# A nanobody against a bacterial metal-sulfur cluster assembly factor

The surface this nanobody covers on its target, a bacterial metal-sulfur cluster assembly factor, consists of an exposed β-strand and the helical patch beside it.

Target sequence: MVDKEKVITALRDVYDPEIGVNVVDLGLIKELKIDNDNVTVDMVLTIPGCPLREYMISQVRETVESVEGVKSVTVNLLDDVWSW

Starting nanobody: QVQLQESGGGLVQAGGSLRLSCAASGSTDNIIRTDWDRQAPGKQRELVATITSDGGTDYADSVKGRFTISRDNAKNTVYLQMNSLKPEDTAVYYCNATQLLDTGIRVRYWGQGTQVTVSS

Here is the predicted structure of the unmutated complex.
């Protein structure tokens, strides 16, 4: 059983390296889809085409994978423009 | 922490009716949208009907006029009334709900599904 609060708490430890604010407080996390043990994270980046794109996706995926009960994580990068 | 339980599926002859229920429990504050989807064998999951917290509804063209989505807020339950059922309506029907958190994050949850089989 995946707990949405534990997922969100874990994501507060993932930081945008250029701004120095975590991805939750920056508003980069738009949607969590929780289907049993499978979690999908829909997110945006601060800049389209960010050179740290793969790093950020990787950090989000690994962090959510470490949460109790999570078996698989998909990270979708949305085309939406970031805004606070 | 939101749990969805579908019920009301079963076997019915063409032309018949079924009413599906999606009961939500747990921390159900700020559920802004509930959808019914279906998935037939070998096919992609498709959206069937939507109800929003402001009462708006929408339907797939294939079910318009036959299916009605409704909500009972006192019971935290969304219904799908399915009339004039056809064999092509045979599928597993899933409800899903979208909750809007104070952080602005949407969290989407699915039920386990209920089988609907329409025989000719």
């Amino acid at each position: 059983m995946v707990d949405k609060e534990k997922v969100i708490t874990a994501l507060r430890d993932v930081y945008d390296p250029e701004i120095g604010v975590n991805v939750v407080d920056l508003g980069l996390i738009k949607e969590l889809k929780i289907d049993n043990d499978n979690v999908t994270v829909d997110m945006v980046l601060t800049i389209p085409g960010c050179p740290l794109r793969e790093y950020m996706i990787s950090q989000v995926r690994e962090t959510v994978e470490s949460v109790e009960g999570v078996k698989s994580v998909t990270v979708n990068l949305l085309d939406d423009v970031w805004s606070w | 922490q939101v749990q969805l339980q579908e019920s009301g599926g079963g076997l019915v002859q063409a032309g018949g009716s079924l009413r599906l229920s999606c009961a939500a429990s747990g921390s159900t504050d700020n559920i802004i949208r509930t959808d019914w989807d279906r998935q037939a064998p070998g096919k992609q999951r498709e959206l069937v009907a939507t109800i929003t917290s402001d009462g708006g509804t929408d339907y797939a063209d294939s079910v318009k006029g036959r299916f009605t989505i409704s909500r009972d807020n006192a019971k935290n339950t969304v219904y799908l009334q399915m009339n004039s059922l056809k064999p092509e309506d045979t599928a597993v029907y899933y409800c899903n709900a979208t909750q809007l958190l104070d952080t602005g994050i949407r969290v989407r949850y699915w039920g386990q599904g209920t089988q609907v089989t329409v025989s000719s």

Residues are numbered sequentially along each chain, not by an antibody scheme. All structures and effects on binding described here are computed, and none is measured.

At the start, the nanobody's CDR3 loop runs alongside the target strand, Lys30 to Asp35, and reaches helical Lys4. Each mutant is built on the current lead, initially the starting nanobody, and compared with it.

## 1. Q99E

Per the model, Q99E probably does not alter affinity for the target. Gln99 in CDR3 only grazes target Lys4, whereas glutamate forms a salt bridge with it. The cost of stripping water from both charges may offset their attraction. The change is not kept.

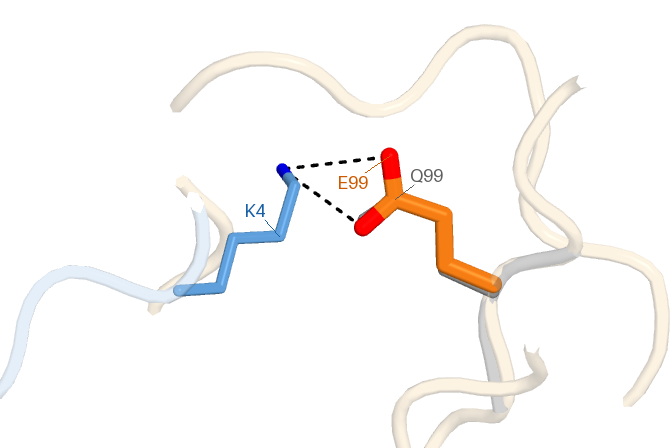
Q99E beside target Lys4, with the old side chain gray, the new one orange and target residues blue, as in all close-ups. These views use one predicted model apiece and draw its polar contacts as dashes; the text goes by what most predictions agree on, which may be fewer bonds.

## 2. Q99E+I105Y

Our model suggests that Q99E+I105Y severely hinders recognition of the target. In the lead, Ile105 of CDR3 rests against target Ile29 and Leu32; the mutant cannot be placed reliably. Since Q99E alone is tolerated, suspicion falls on the tyrosine, which may be too bulky for this hydrophobic spot. Both changes are dropped.

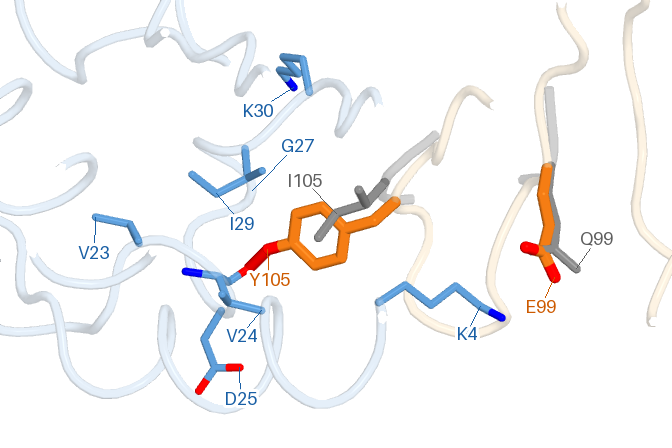
Q99E+I105Y with target Lys4, Val23, Val24, Asp25, Gly27, Ile29 and Lys30.

## 3. L101M+T103G

In the calculations, L101M+T103G seems to diminish affinity sharply. In the lead's CDR3, Leu101 leans on target Lys4 and Thr103 skims target Arg12. No dependable binding mode emerges for the mutant. Methionine and glycine could both loosen the loop, but their effects cannot be separated, and neither is kept.

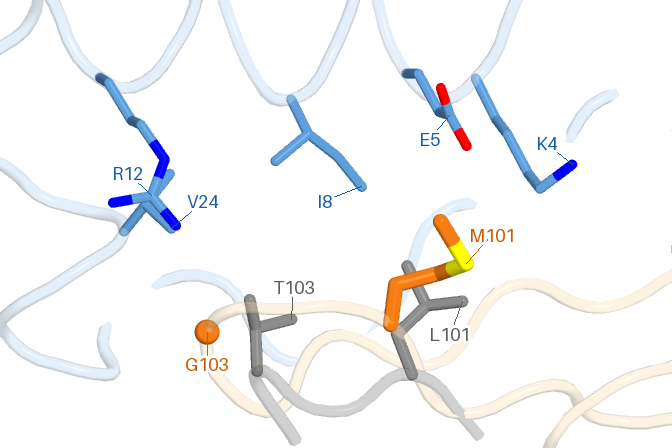
L101M+T103G with target Lys4, Glu5, Ile8, Arg12 and Val24.

## 4. Y109S

The predicted effect of Y109S on binding is positive. Tyr109 in CDR3 lies against target Ile34, which serine hardly reaches, and the nanobody's Val107 also loses its contact with Ile34. Lost contacts do not explain a gain, though the ring may impede the fit of the surrounding chain. This mutant becomes the current lead.

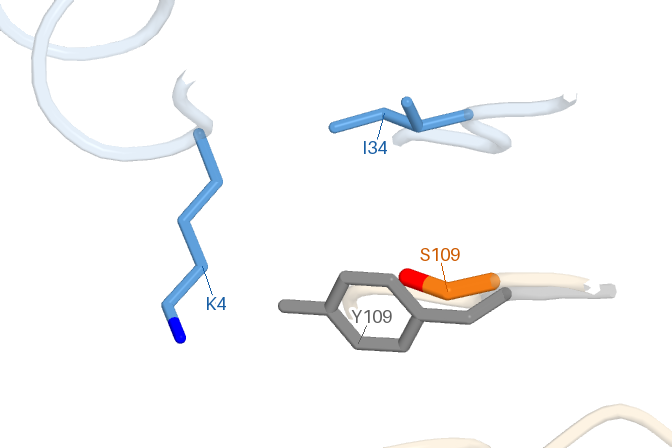
Y109S with target Lys4 and Ile34.

## 5. Q99E+T103I

The Q99E+T103I double substitution is predicted to enhance affinity for the target. Gln99, which in this lead hydrogen-bonds to target Lys4, gives way to a salt-bridging glutamate. Position 103 trades a glancing contact with target Arg12 for hydrophobic packing against target Ile8. That packing is a plausible source of the gain, but neither change is tested alone in this background. Both are carried forward.

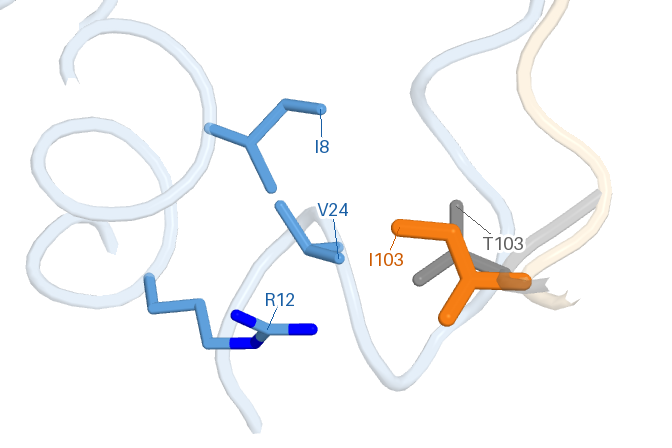
T103I with target Ile8, Arg12 and Val24.

## 6. I105T+R106T

Per the model, I105T+R106T probably lowers affinity for the target greatly. The lead's Ile105 contacts target Ile29. Its Arg106 makes backbone hydrogen bonds with target Lys30 and Leu32, while the side chain lies along Glu31 and forms a salt bridge with it. With short, polar threonines at both positions, no reliable complex is found. Either change could be responsible, and the lead stands.

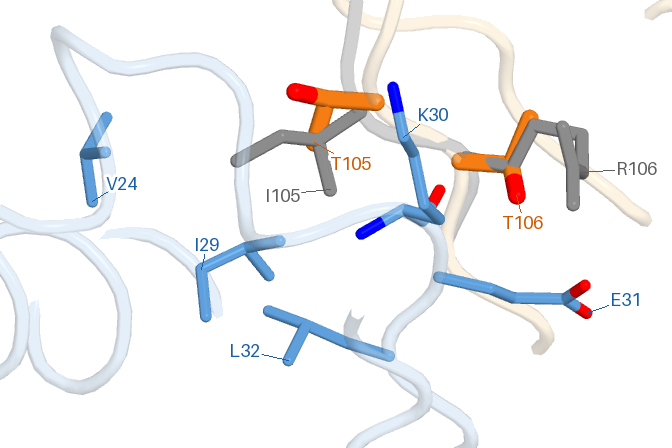
I105T+R106T, overlaid on the lead's pose, with target Val24, Ile29, Lys30, Glu31 and Leu32.

## 7. T28I

Our model suggests that T28I does not affect recognition of the target. Position 28 lies in CDR1, where neither threonine nor isoleucine makes a persistent contact with the target. The added hydrophobic surface apparently finds no partner, and Thr28 stays.

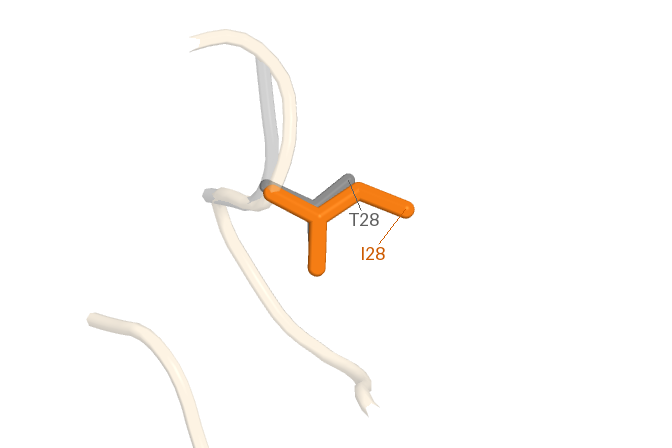
T28I, with no target residue near enough to be drawn.

## 8. R106G

R106G seems, by calculation, to diminish affinity drastically. Glycine removes the side chain that meets target Glu31, and the model no longer settles on a binding mode. Although glycine can make backbone hydrogen bonds, its flexibility may undermine the pairing with target Lys30 and Leu32. Arg106 is retained.

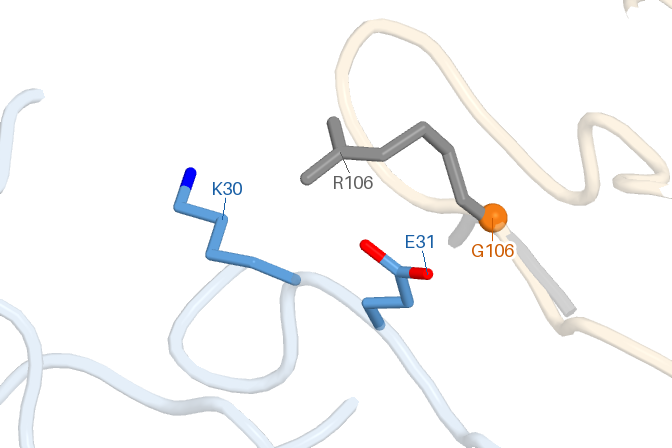
R106G, overlaid on the lead's pose, with target Lys30 and Glu31.

## 9. V107G

The computed effect of V107G on binding is strongly negative. Val107 in CDR3 nestles against target Lys4 and Leu32, which glycine scarcely contacts. The nanobody's Gln1 loses its packing with Lys4, and Ile103 its packing with Ile8, while Leu101 moves against both target residues. This rearrangement suggests that valine fills space and holds the loop in position. The change is rejected.

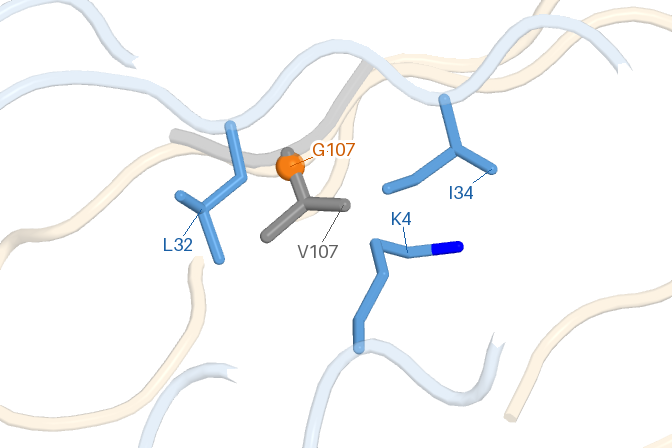
V107G with target Lys4, Leu32 and Ile34.

## 10. S109Q

The S109Q substitution is expected to enhance affinity for the target. Like serine, glutamine only brushes target Ile34, so the contacts offer no explanation. A longer, flexible polar side chain may simply suit this edge of the interface. The mutant becomes the current lead.

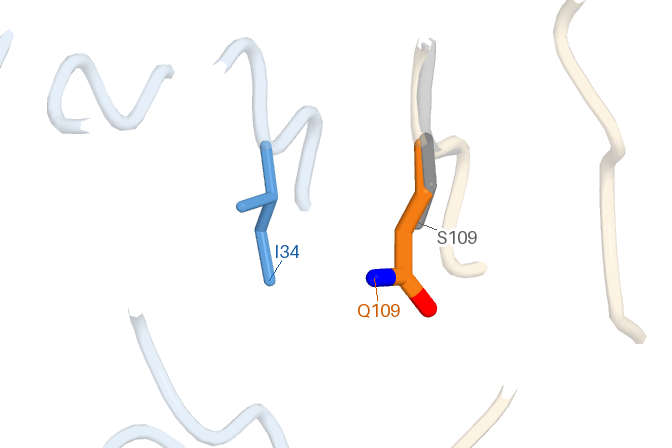
S109Q beside target Ile34.

## 11. L100R+Q109Y

Per the model, L100R+Q109Y probably lowers affinity for the target substantially. Position 100 in CDR3 has no lasting target contact with either side chain. Tyr109 and Val107 regain their packing with target Ile34, and the nanobody's Arg108 gains a salt bridge to target Glu31. These additions do not explain the loss, although it agrees with the earlier benefit of removing Tyr109. Neither change is kept.

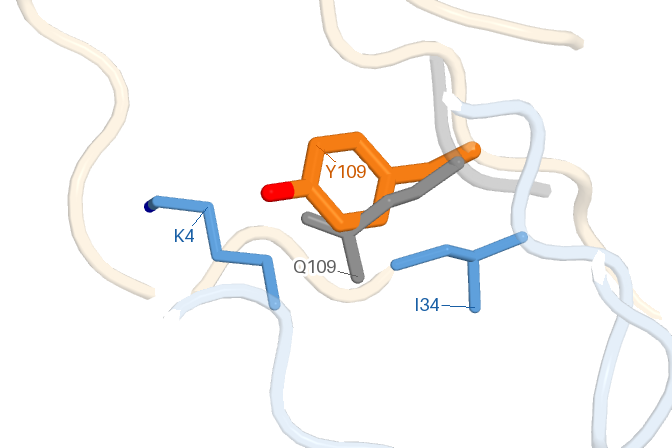
Q109Y with target Lys4 and Ile34.

## 12. R106P

Our model suggests that R106P badly hinders recognition of the target. No trustworthy pose remains. Proline lacks a backbone NH and bends the chain, which probably disrupts the pairing with target Lys30 and Leu32. It also lacks arginine's reach toward Glu31. The lead is unchanged.

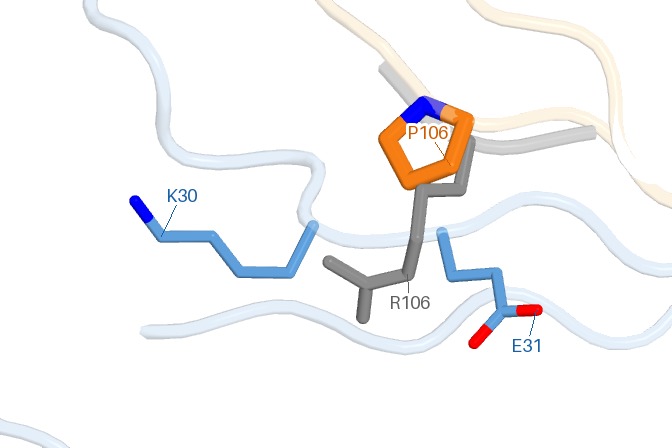
R106P, overlaid on the lead's pose, with target Lys30 and Glu31.

## 13. R108Y

In the model, R108Y seems to diminish affinity markedly. Tyrosine preserves this CDR3 position's backbone hydrogen bonds to target Leu32 and Ile34 and its contact with Lys33. It also presses against target Glu31 and hydrogen-bonds to it, while the nanobody's Arg106 loses both its packing and its salt bridge there.

Elsewhere, Gln1 loses a hydrogen bond to the backbone of target Val2, while Leu101 gains contact with target Lys4, and Ile105 with Glu31 and Leu32. The ring may displace a better partner for Glu31, and it removes a nearby positive charge. Arg108 stays.

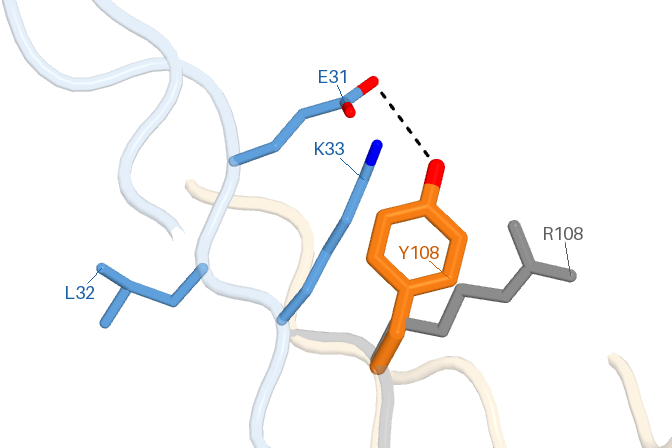
R108Y with target Glu31, Leu32 and Lys33.

## 14. L101V+R106H

The modelled effect of L101V+R106H on binding is negative. Leu101 only skims target Lys4 and Ile8 in this lead, whereas valine sits against Lys4. His106 keeps the backbone pairing and the packing with target Glu31, but not the salt bridge. Shorter and mostly uncharged, histidine may complement Glu31 less well, though valine could share the blame. Both changes are discarded.

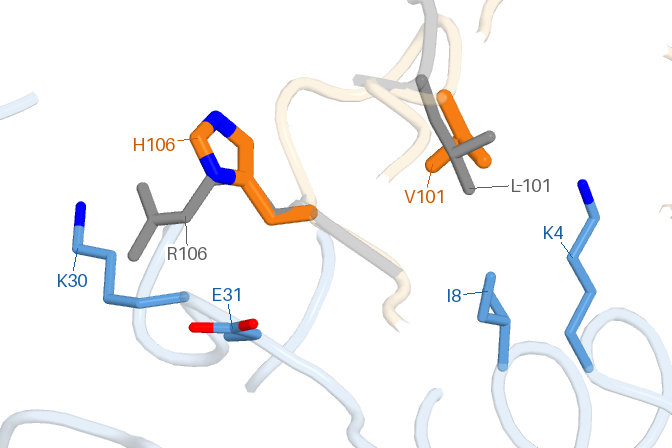
L101V+R106H with target Lys4, Ile8, Lys30 and Glu31.

## 15. L100R

The L100R substitution is predicted to be neutral with respect to affinity for the target. Arginine, like leucine, stays clear of the target, although the nanobody's Glu99 now also packs against target Lys4. This points to the tyrosine as the main liability in L100R+Q109Y. Leu100 is retained.

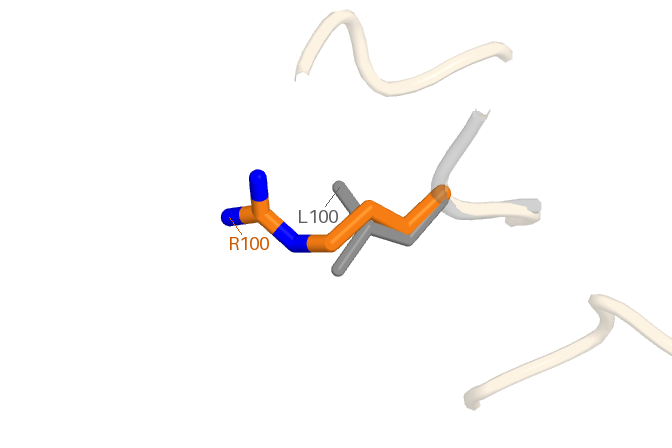
L100R, with no target residue near enough to be drawn.

## 16. R106K

Per the model, R106K probably leaves affinity for the target about the same. Lysine maintains the backbone hydrogen bonds to target Lys30 and Leu32 and lies along Glu31, but without a salt bridge. That bridge therefore appears dispensable when a long, positively charged side chain remains. The lead keeps Arg106.

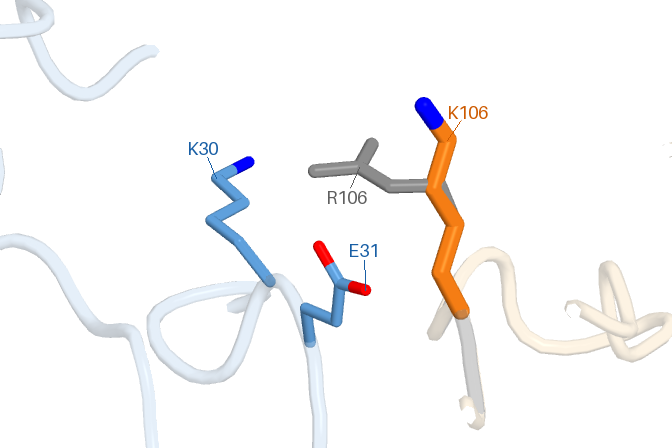
R106K with target Lys30 and Glu31.

## The resulting design

The best design is the lead from mutant 10, which differs from the start by Q99E+T103I+Y109Q. It is predicted to bind far better than the starting nanobody, and its interface is modelled with confidence.

Final nanobody: QVQLQESGGGLVQAGGSLRLSCAASGSTDNIIRTDWDRQAPGKQRELVATITSDGGTDYADSVKGRFTISRDNAKNTVYLQMNSLKPEDTAVYYCNATELLDIGIRVRQWGQGTQVTVSS

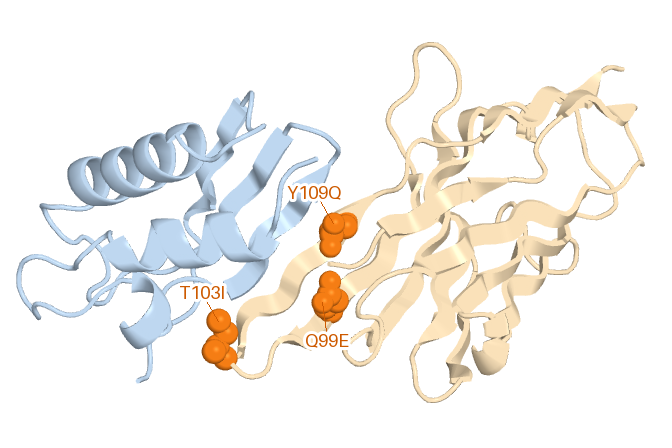
The final complex, with the target pale blue, the nanobody pale orange and side chains that differ from the start as orange spheres.

## What this target wants from a binder

The predictions favor a CDR3 that pairs, backbone to backbone, with the target's exposed strand: binder position 106 with Lys30 and Leu32, and position 108 with Leu32 and Ile34. Framework Trp110 extends the pairing at Ile34 and covers Lys33 and Asp35. The framework also supplies Arg45, salt-bridged to target Asp35, and Gln1, which contacts target Val2 to Lys4, though none of these framework residues is varied.

Along the strand, the model prefers a long, basic side chain at 106, beside target Glu31, and arginine over tyrosine at 108. Compact aliphatic residues suit the hydrophobic surface: Ile105 against target Ile29, Val107 against Lys4 and Leu32, and Ile103 against Ile8. The last is favored together with Glu99, which pairs with target Lys4. Position 109 does best with polar glutamine, while the changes tried at 28 and 100 make little difference.

The predictions argue against glycine at 106 or 107, proline at 106, and tyrosine at 105, 108 or 109. On this surface, added contacts can accompany weaker predicted binding, so preserving the fit along the strand appears to matter more than enlarging the footprint.